Biochemist: Which surface of this Death-on-curing family protein from Pasteurellaceae does our 88-residue minibinder cover?

The target is MLYENTDNIFDIAALYAVAIAKAHAFPDGNKRTALVAMLTSLDLQGIEIEPNHGLDDTMVEVASSTIDFKQLSMHLQNLI

The starting binder is SVMKIARYFSREAKNGPEVVDILAAVADTLADYALNVTSPEKKKEAIKLLKDLKEFVKREKERLPDNAEDLQEIIDFLDEVIEEVENN

This is the structural model for those sequences.
Amino acid sequence: MLYENTDNIFDIAALYAVAIAKAHAFPDGNKRTALVAMLTSLDLQGIEIEPNHGLDDTMVEVASSTIDFKQLSMHLQNLI
Amino acid sequence: SVMKIARYFSREAKNGPEVVDILAAVADTLADYALNVTSPEKKKEAIKLLKDLKEFVKREKERLPDNAEDLQEIIDFLDEVIEEVENN
Repeated sequence: MLYENTDNIFDIAALYAVAIAKAHAFPDGNKRTALVAMLTSLDLQGIEIEPNHGLDDTMVEVASSTIDFKQLSMHLQNLI
Repeated sequence: SVMKIARYFSREAKNGPEVVDILAAVADTLADYALNVTSPEKKKEAIKLLKDLKEFVKREKERLPDNAEDLQEIIDFLDEVIEEVENN
């Protein structure tokens, strides 16, 4: 598992989201599915981020490799 | 909460296949968490969330008959996870 050595829960969630967003099997659904999986993962760890935070644009940047998982992780941390 | 996420994105979905993808993602993420927690308290909480999600997916199955087979697969998956966590 690529994130077995990562202690930061935001980094783990972001890595998960990047992996899903870049999968090519579901081009239109990948960004939304990645967002859902990421938010669910954080919520289970006690970090609640409201679904309407406008993260859709951020996931577009993730899918296009404009930002990486560490940048996504930092963005999430700044929302709380 | 997990249920807030499931409800919000399921209702924002453009079509039935997107609802299936969203609920599968929530179910997979919750299952991975539930199967890996070691605390009895967190296991109990996870089982409750699995059951709550199962009931929501059952309601979506009634609302989306064209997607009923795929939604039933999610229900069956959740039942298997609940049993595994309860027997662990």

Structural biologist: The binder's first two helices lie over the target helix running from R32 to Q45, reaching nearby Y16 and the loop around E48 and P51. Every structure and binding effect here is predicted, not measured.

Biochemist: The starting design is our incumbent. Its I5, in helix 1, packs against target L39 and D43. Would I5R be preferred?

Structural biologist: Yes, it is predicted to bind better and becomes the incumbent. Arginine keeps the L39 contact, forms a salt bridge with D43 and hydrogen-bonds to the backbone of target I49. Its long stem and charged tip probably suit this partly greasy, partly acidic patch, though binder S1 and V2 lose their backbone bonds to D43.

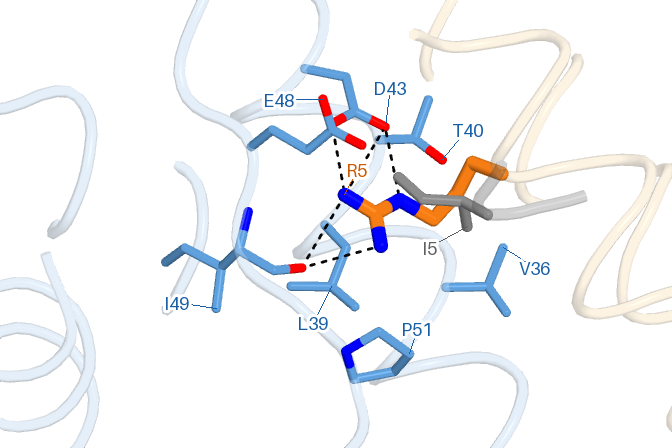
I5R near target L39, D43 and I49, with the old side chain gray, the new one orange and target residues blue. Here and below, any dashes link polar atoms that lie close in one sampled model; only those that persist from model to model count as bonds in the text.

Biochemist: Binder D32, in helix 2, hydrogen-bonds to target Y16. Tell me whether D32L gains or loses affinity.

Structural biologist: It loses predicted affinity. Leucine cannot hydrogen-bond to the tyrosine hydroxyl and finds no lasting contact. Binder T29 bonds to Y16 instead, apparently without making up the loss.

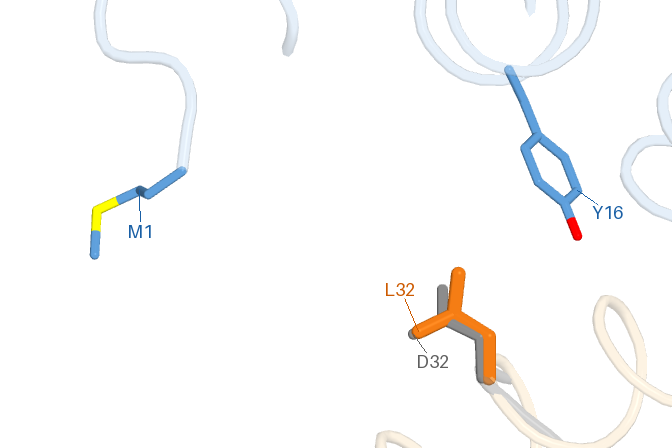
D32L beside target M1 and Y16.

Biochemist: Binder L30, also in helix 2, rests on target L44. Is L30P a gain-of-affinity mutation?

Structural biologist: No, computed affinity falls. Proline touches both L44 and target T40, but it lacks a backbone NH and probably strains the helix.

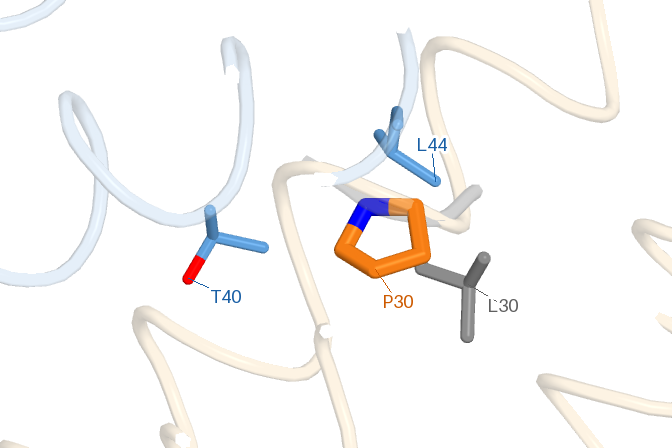
L30P with target T40 and L44.

Biochemist: Next, L30K comes with L49M in helix 3. Binder L30 packs on target L44, while binder L49 only grazes it. Would this pair be preferred?

Structural biologist: No, the incumbent is predicted to bind far better. The variant cannot be placed reliably on the target. A charge against greasy L44 is a plausible cause, but neither mutation is isolated.

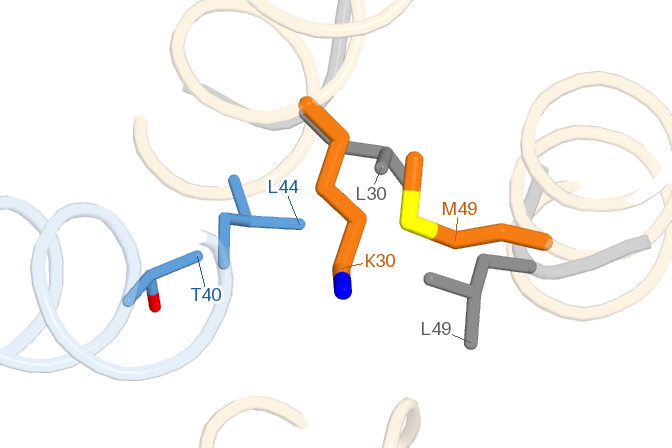
L30K and L49M near target T40 and L44.

Biochemist: In binder helix 2, P17 has no stable target contact and D32 bonds to Y16. Do P17S and D32N together gain or lose affinity?

Structural biologist: Neither; predicted affinity is about the same, so the incumbent stays. S17 makes no lasting contact, and N32 keeps the bond to target Y16. That suggests hydrogen bonding matters more here than charge.

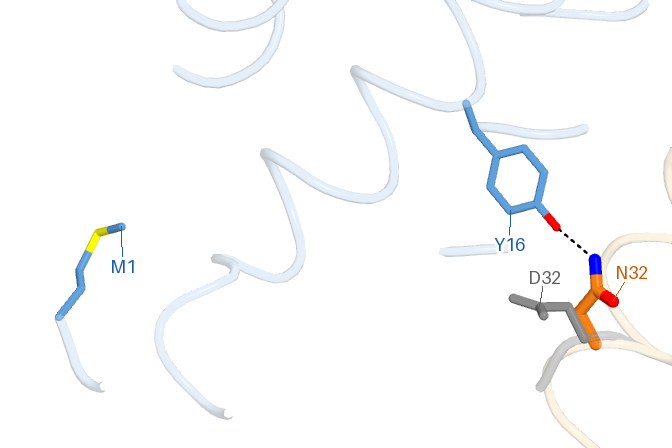
D32N beside target M1 and Y16.

Biochemist: Binder E12, in helix 1, forms a salt bridge with target R32. Does E12D improve affinity?

Structural biologist: No, modelled affinity is essentially unchanged, and we keep E12. The shorter aspartate loses the bridge, which therefore seems to contribute little.

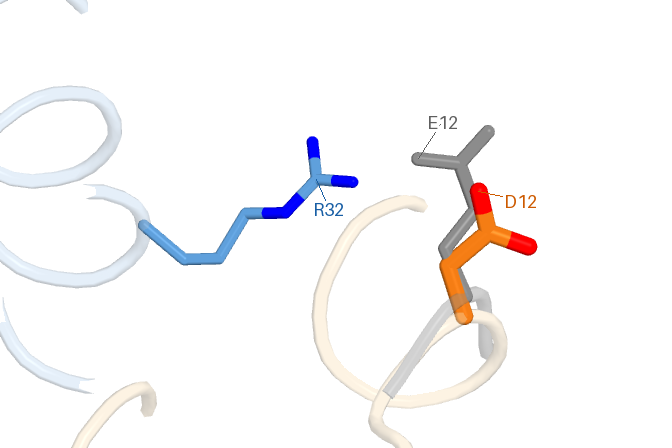
E12D and target R32.

Biochemist: Binder F9, in helix 1, packs on target R32, L35, V36, L39 and P51, while D21, in helix 2, touches target F26. Would F9Y with D21S be preferred?

Structural biologist: Yes, the design is predicted to bind better, and both mutations join I5R in the incumbent. Tyrosine keeps the ring's contacts except P51. Serine still touches F26 and adds a hydrogen bond to target T33. That bond may help, but the credit cannot be divided.

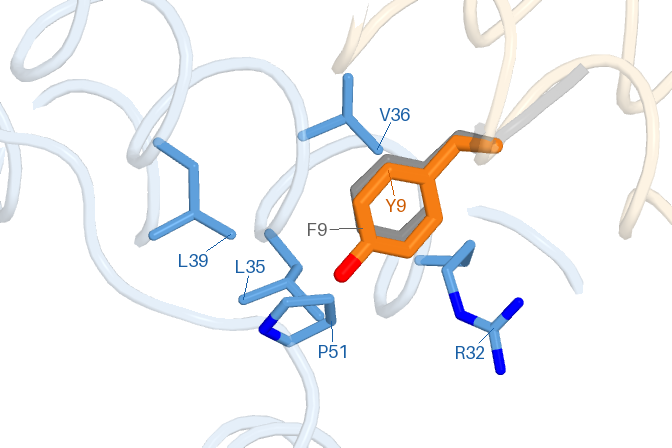
F9Y among target R32, L35, V36, L39 and P51.

Biochemist: In helix 2, binder I22 packs on target V36 and D32 bonds to Y16. Tell me how I22V with D32V affects affinity.

Structural biologist: The pair loses predicted affinity. V22 still reaches V36, but V32 has no steady partner, and binder S21 loses its bond to target T33. Salt bridges elsewhere and a bond from binder T29 to Y16 appear without rescuing it. The result resembles D32L, although I22V may contribute.

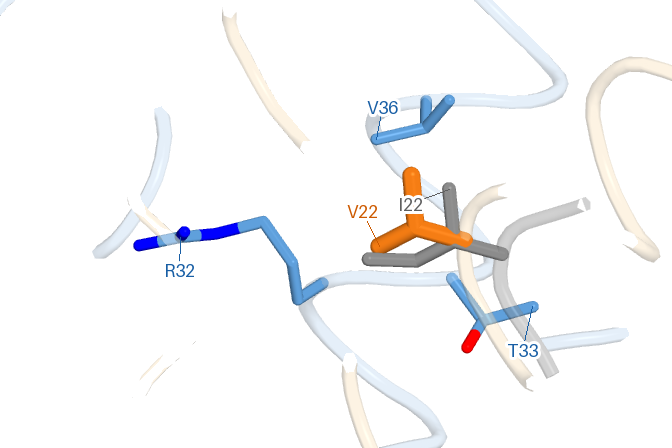
I22V near target R32, T33 and V36.

Biochemist: Binder Y9 now lies on target R32, L35, V36 and L39. Is Y9W a gain-of-affinity mutation?

Structural biologist: No, it reduces computed affinity. Tryptophan keeps R32, L35 and V36 but trades L39 for target P51. The larger ring probably fits this patch less well.

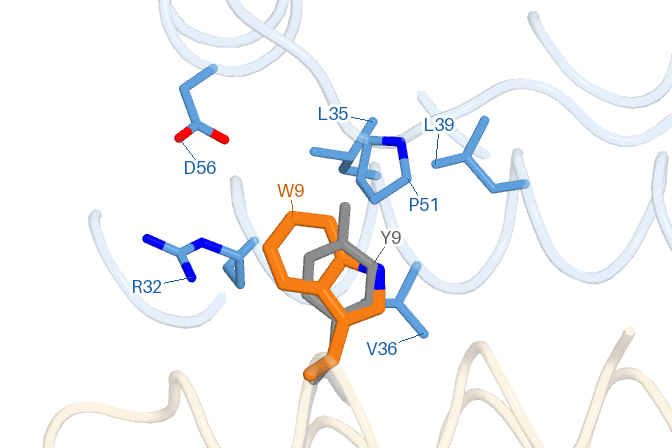
Y9W with target R32, L35, V36, L39 and P51.

Biochemist: Would Y9N, replacing that same ring on the target helix, be preferred over the incumbent?

Structural biologist: No, the incumbent is far ahead in predicted binding, and the variant has no dependable bound arrangement. Small, polar asparagine presumably cannot cover the hydrophobic surface as tyrosine does.

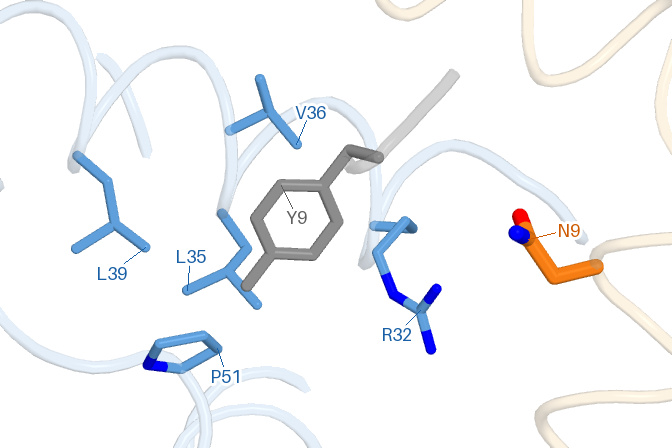
Y9N, laid onto the earlier design's pose, near target R32, L35, V36 and L39.

Biochemist: At the binder's N terminus, S1 makes a backbone hydrogen bond with target E48, and D32 still bonds to Y16. Do S1Y and D32V together gain or lose affinity?

Structural biologist: They lose a great deal in the prediction. Y1 lies against target D43, G46 and E48 without the backbone bond, and V32 lets go of Y16, which binder D28 picks up. Both lost bonds may matter, despite added salt bridges elsewhere.

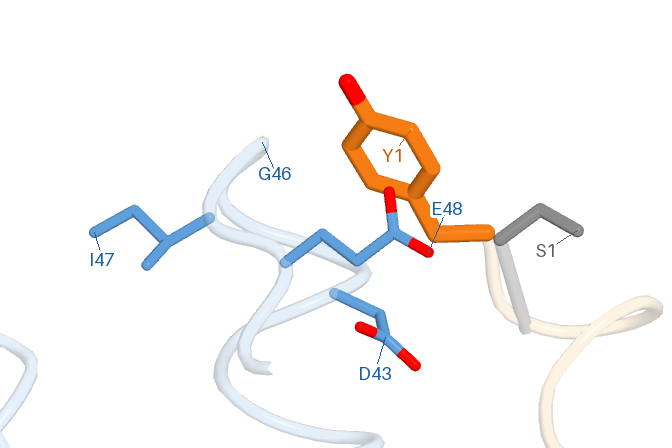
S1Y near target D43, G46, I47 and E48.

Biochemist: Is S1R alone, at that residue bonded to target E48, a gain-of-affinity mutation?

Structural biologist: No, predicted affinity drops. Arginine merely brushes target D43 and E48, and the backbone bond disappears. A flexible chain end may be a poor place to anchor a salt bridge.

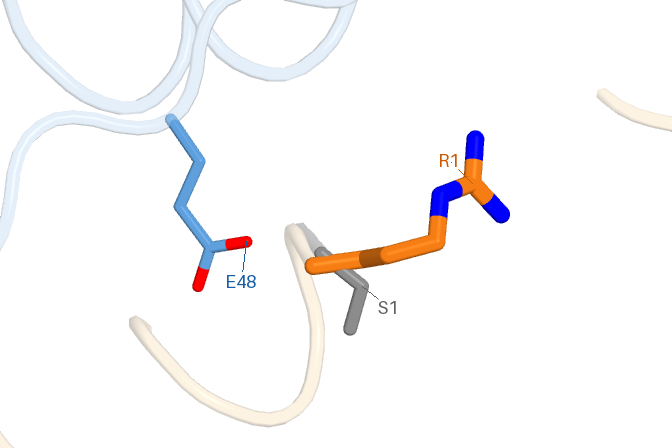
S1R beside target E48.

Biochemist: Back to binder I22, which rests on target V36. Would I22Y be preferred?

Structural biologist: No; neither is predicted to bind better, so I22 stays. Tyrosine spreads over target R32, T33 and V36, and binder K4 gains a salt bridge to E48. However, binder S1 loses its E48 bond and Y9 leaves target L35, so gains and losses may cancel.

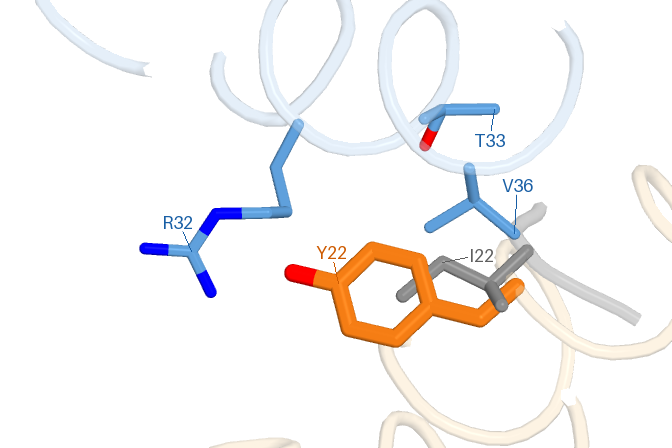
I22Y with target R32, T33 and V36.

Biochemist: Binder S1 bonds to target E48, and Y8, in helix 1, packs on target P51. Tell me whether S1I with Y8L gains or loses affinity.

Structural biologist: It loses heavily in the model. I1 packs on target D43 and E48 without the backbone bond, L8 hardly reaches P51, and binder Y9 slips off L35. Aromatic rings often pack well on proline, so losing Y8 may hurt, but the effects cannot be separated.

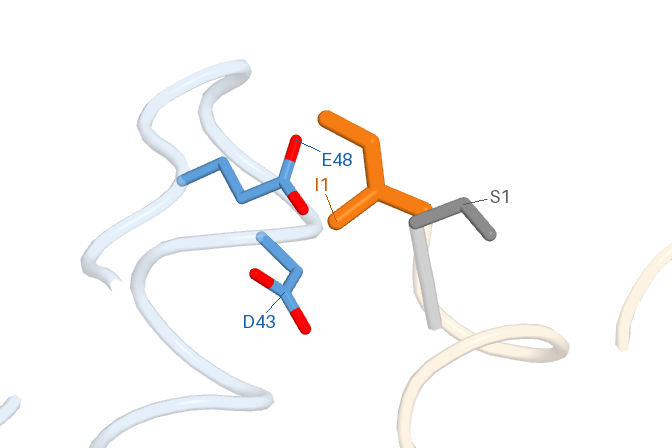
S1I beside target D43 and E48.

Biochemist: Binder V2, at the start of helix 1, sits against target T40 and L44. Does V2H improve affinity?

Structural biologist: No, predicted affinity falls sharply, and no convincing complex emerges. Histidine is probably too bulky and polar for the space valine fills.

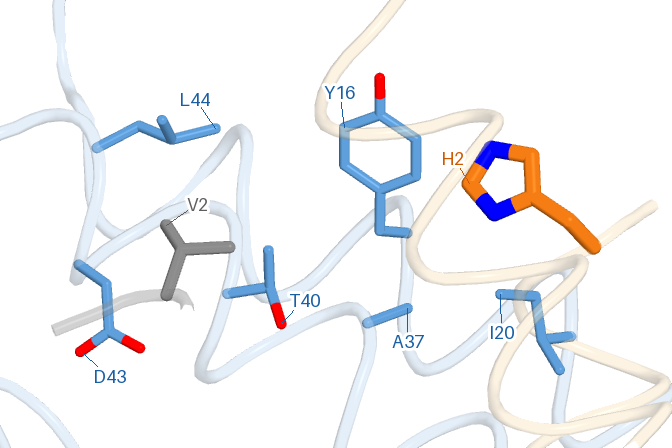
V2H, laid onto the earlier design's pose, near target T40, D43 and L44.

Biochemist: Binder T29, in helix 2, packs on target T40 and S41. Would T29V be preferred over the incumbent?

Structural biologist: Yes, it is predicted to bind far better and is carried forward. Valine keeps those contacts and also packs on target Y16 and A37. It has nearly threonine's shape, with a methyl replacing the hydroxyl, so it probably fills the site without the cost of burying a polar group.

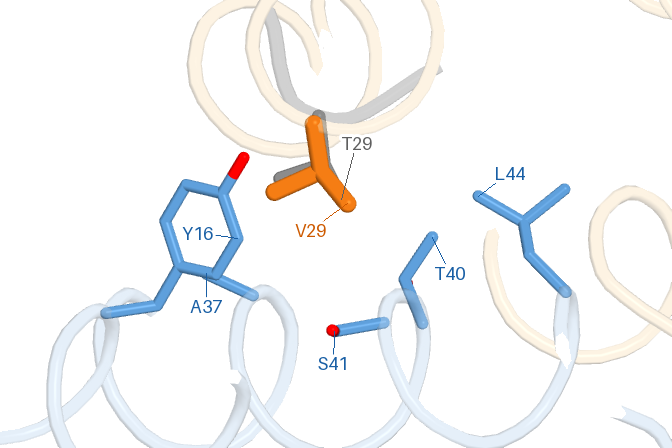
T29V among target Y16, A37, T40 and S41.

Biochemist: Binder L49, in helix 3, makes only glancing contact with target L44. Does L49R gain or lose affinity?

Structural biologist: It loses predicted affinity. Arginine actually packs more against L44, so the contacts don't explain the result. Replacing leucine might disturb the binder's own packing.

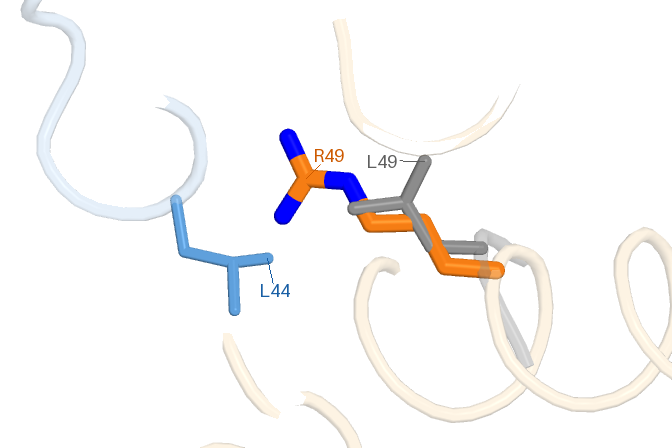
L49R and target L44.

Biochemist: Which design comes out best overall?

Structural biologist: The one carrying I5R, F9Y, D21S and T29V. It has a confidently modelled interface and is predicted to bind far better than the start.

Its sequence is SVMKRARYYSREAKNGPEVVSILAAVADVLADYALNVTSPEKKKEAIKLLKDLKEFVKREKERLPDNAEDLQEIIDFLDEVIEEVENN

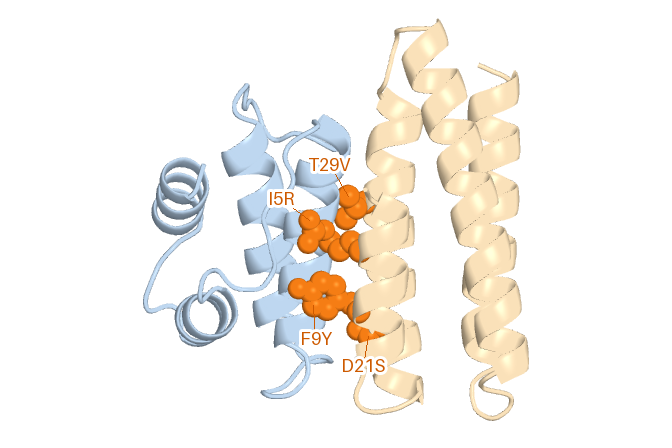
The final complex, with the target pale blue, the binder pale orange and side chains that differ from the start as orange spheres.

Biochemist: So what does this target want from a binder?

Structural biologist: The predictions favor hydrophobic cover along its helix, matched to the available space. That means valine at binder position 2 against target T40 and L44, valine at 29 against Y16, A37, T40 and S41, and leucine at 30 on L44, which binder Y33 also covers. Position 9 suits tyrosine or phenylalanine over target R32 and V36, while 22 accepts isoleucine or tyrosine on V36.

Around that core, they favor polar groups with definite partners: arginine at binder position 5 for target D43 and the I49 backbone, and aspartate or asparagine at 32 for Y16. Serine belongs at 1, by target E48, and possibly at 21, by T33.

They disfavor large residues at binder position 1, histidine at 2, tryptophan or asparagine at 9, proline and probably lysine at 30, greasy side chains at 32, and arginine at 49. Extra contacts alone do not ensure better predicted binding.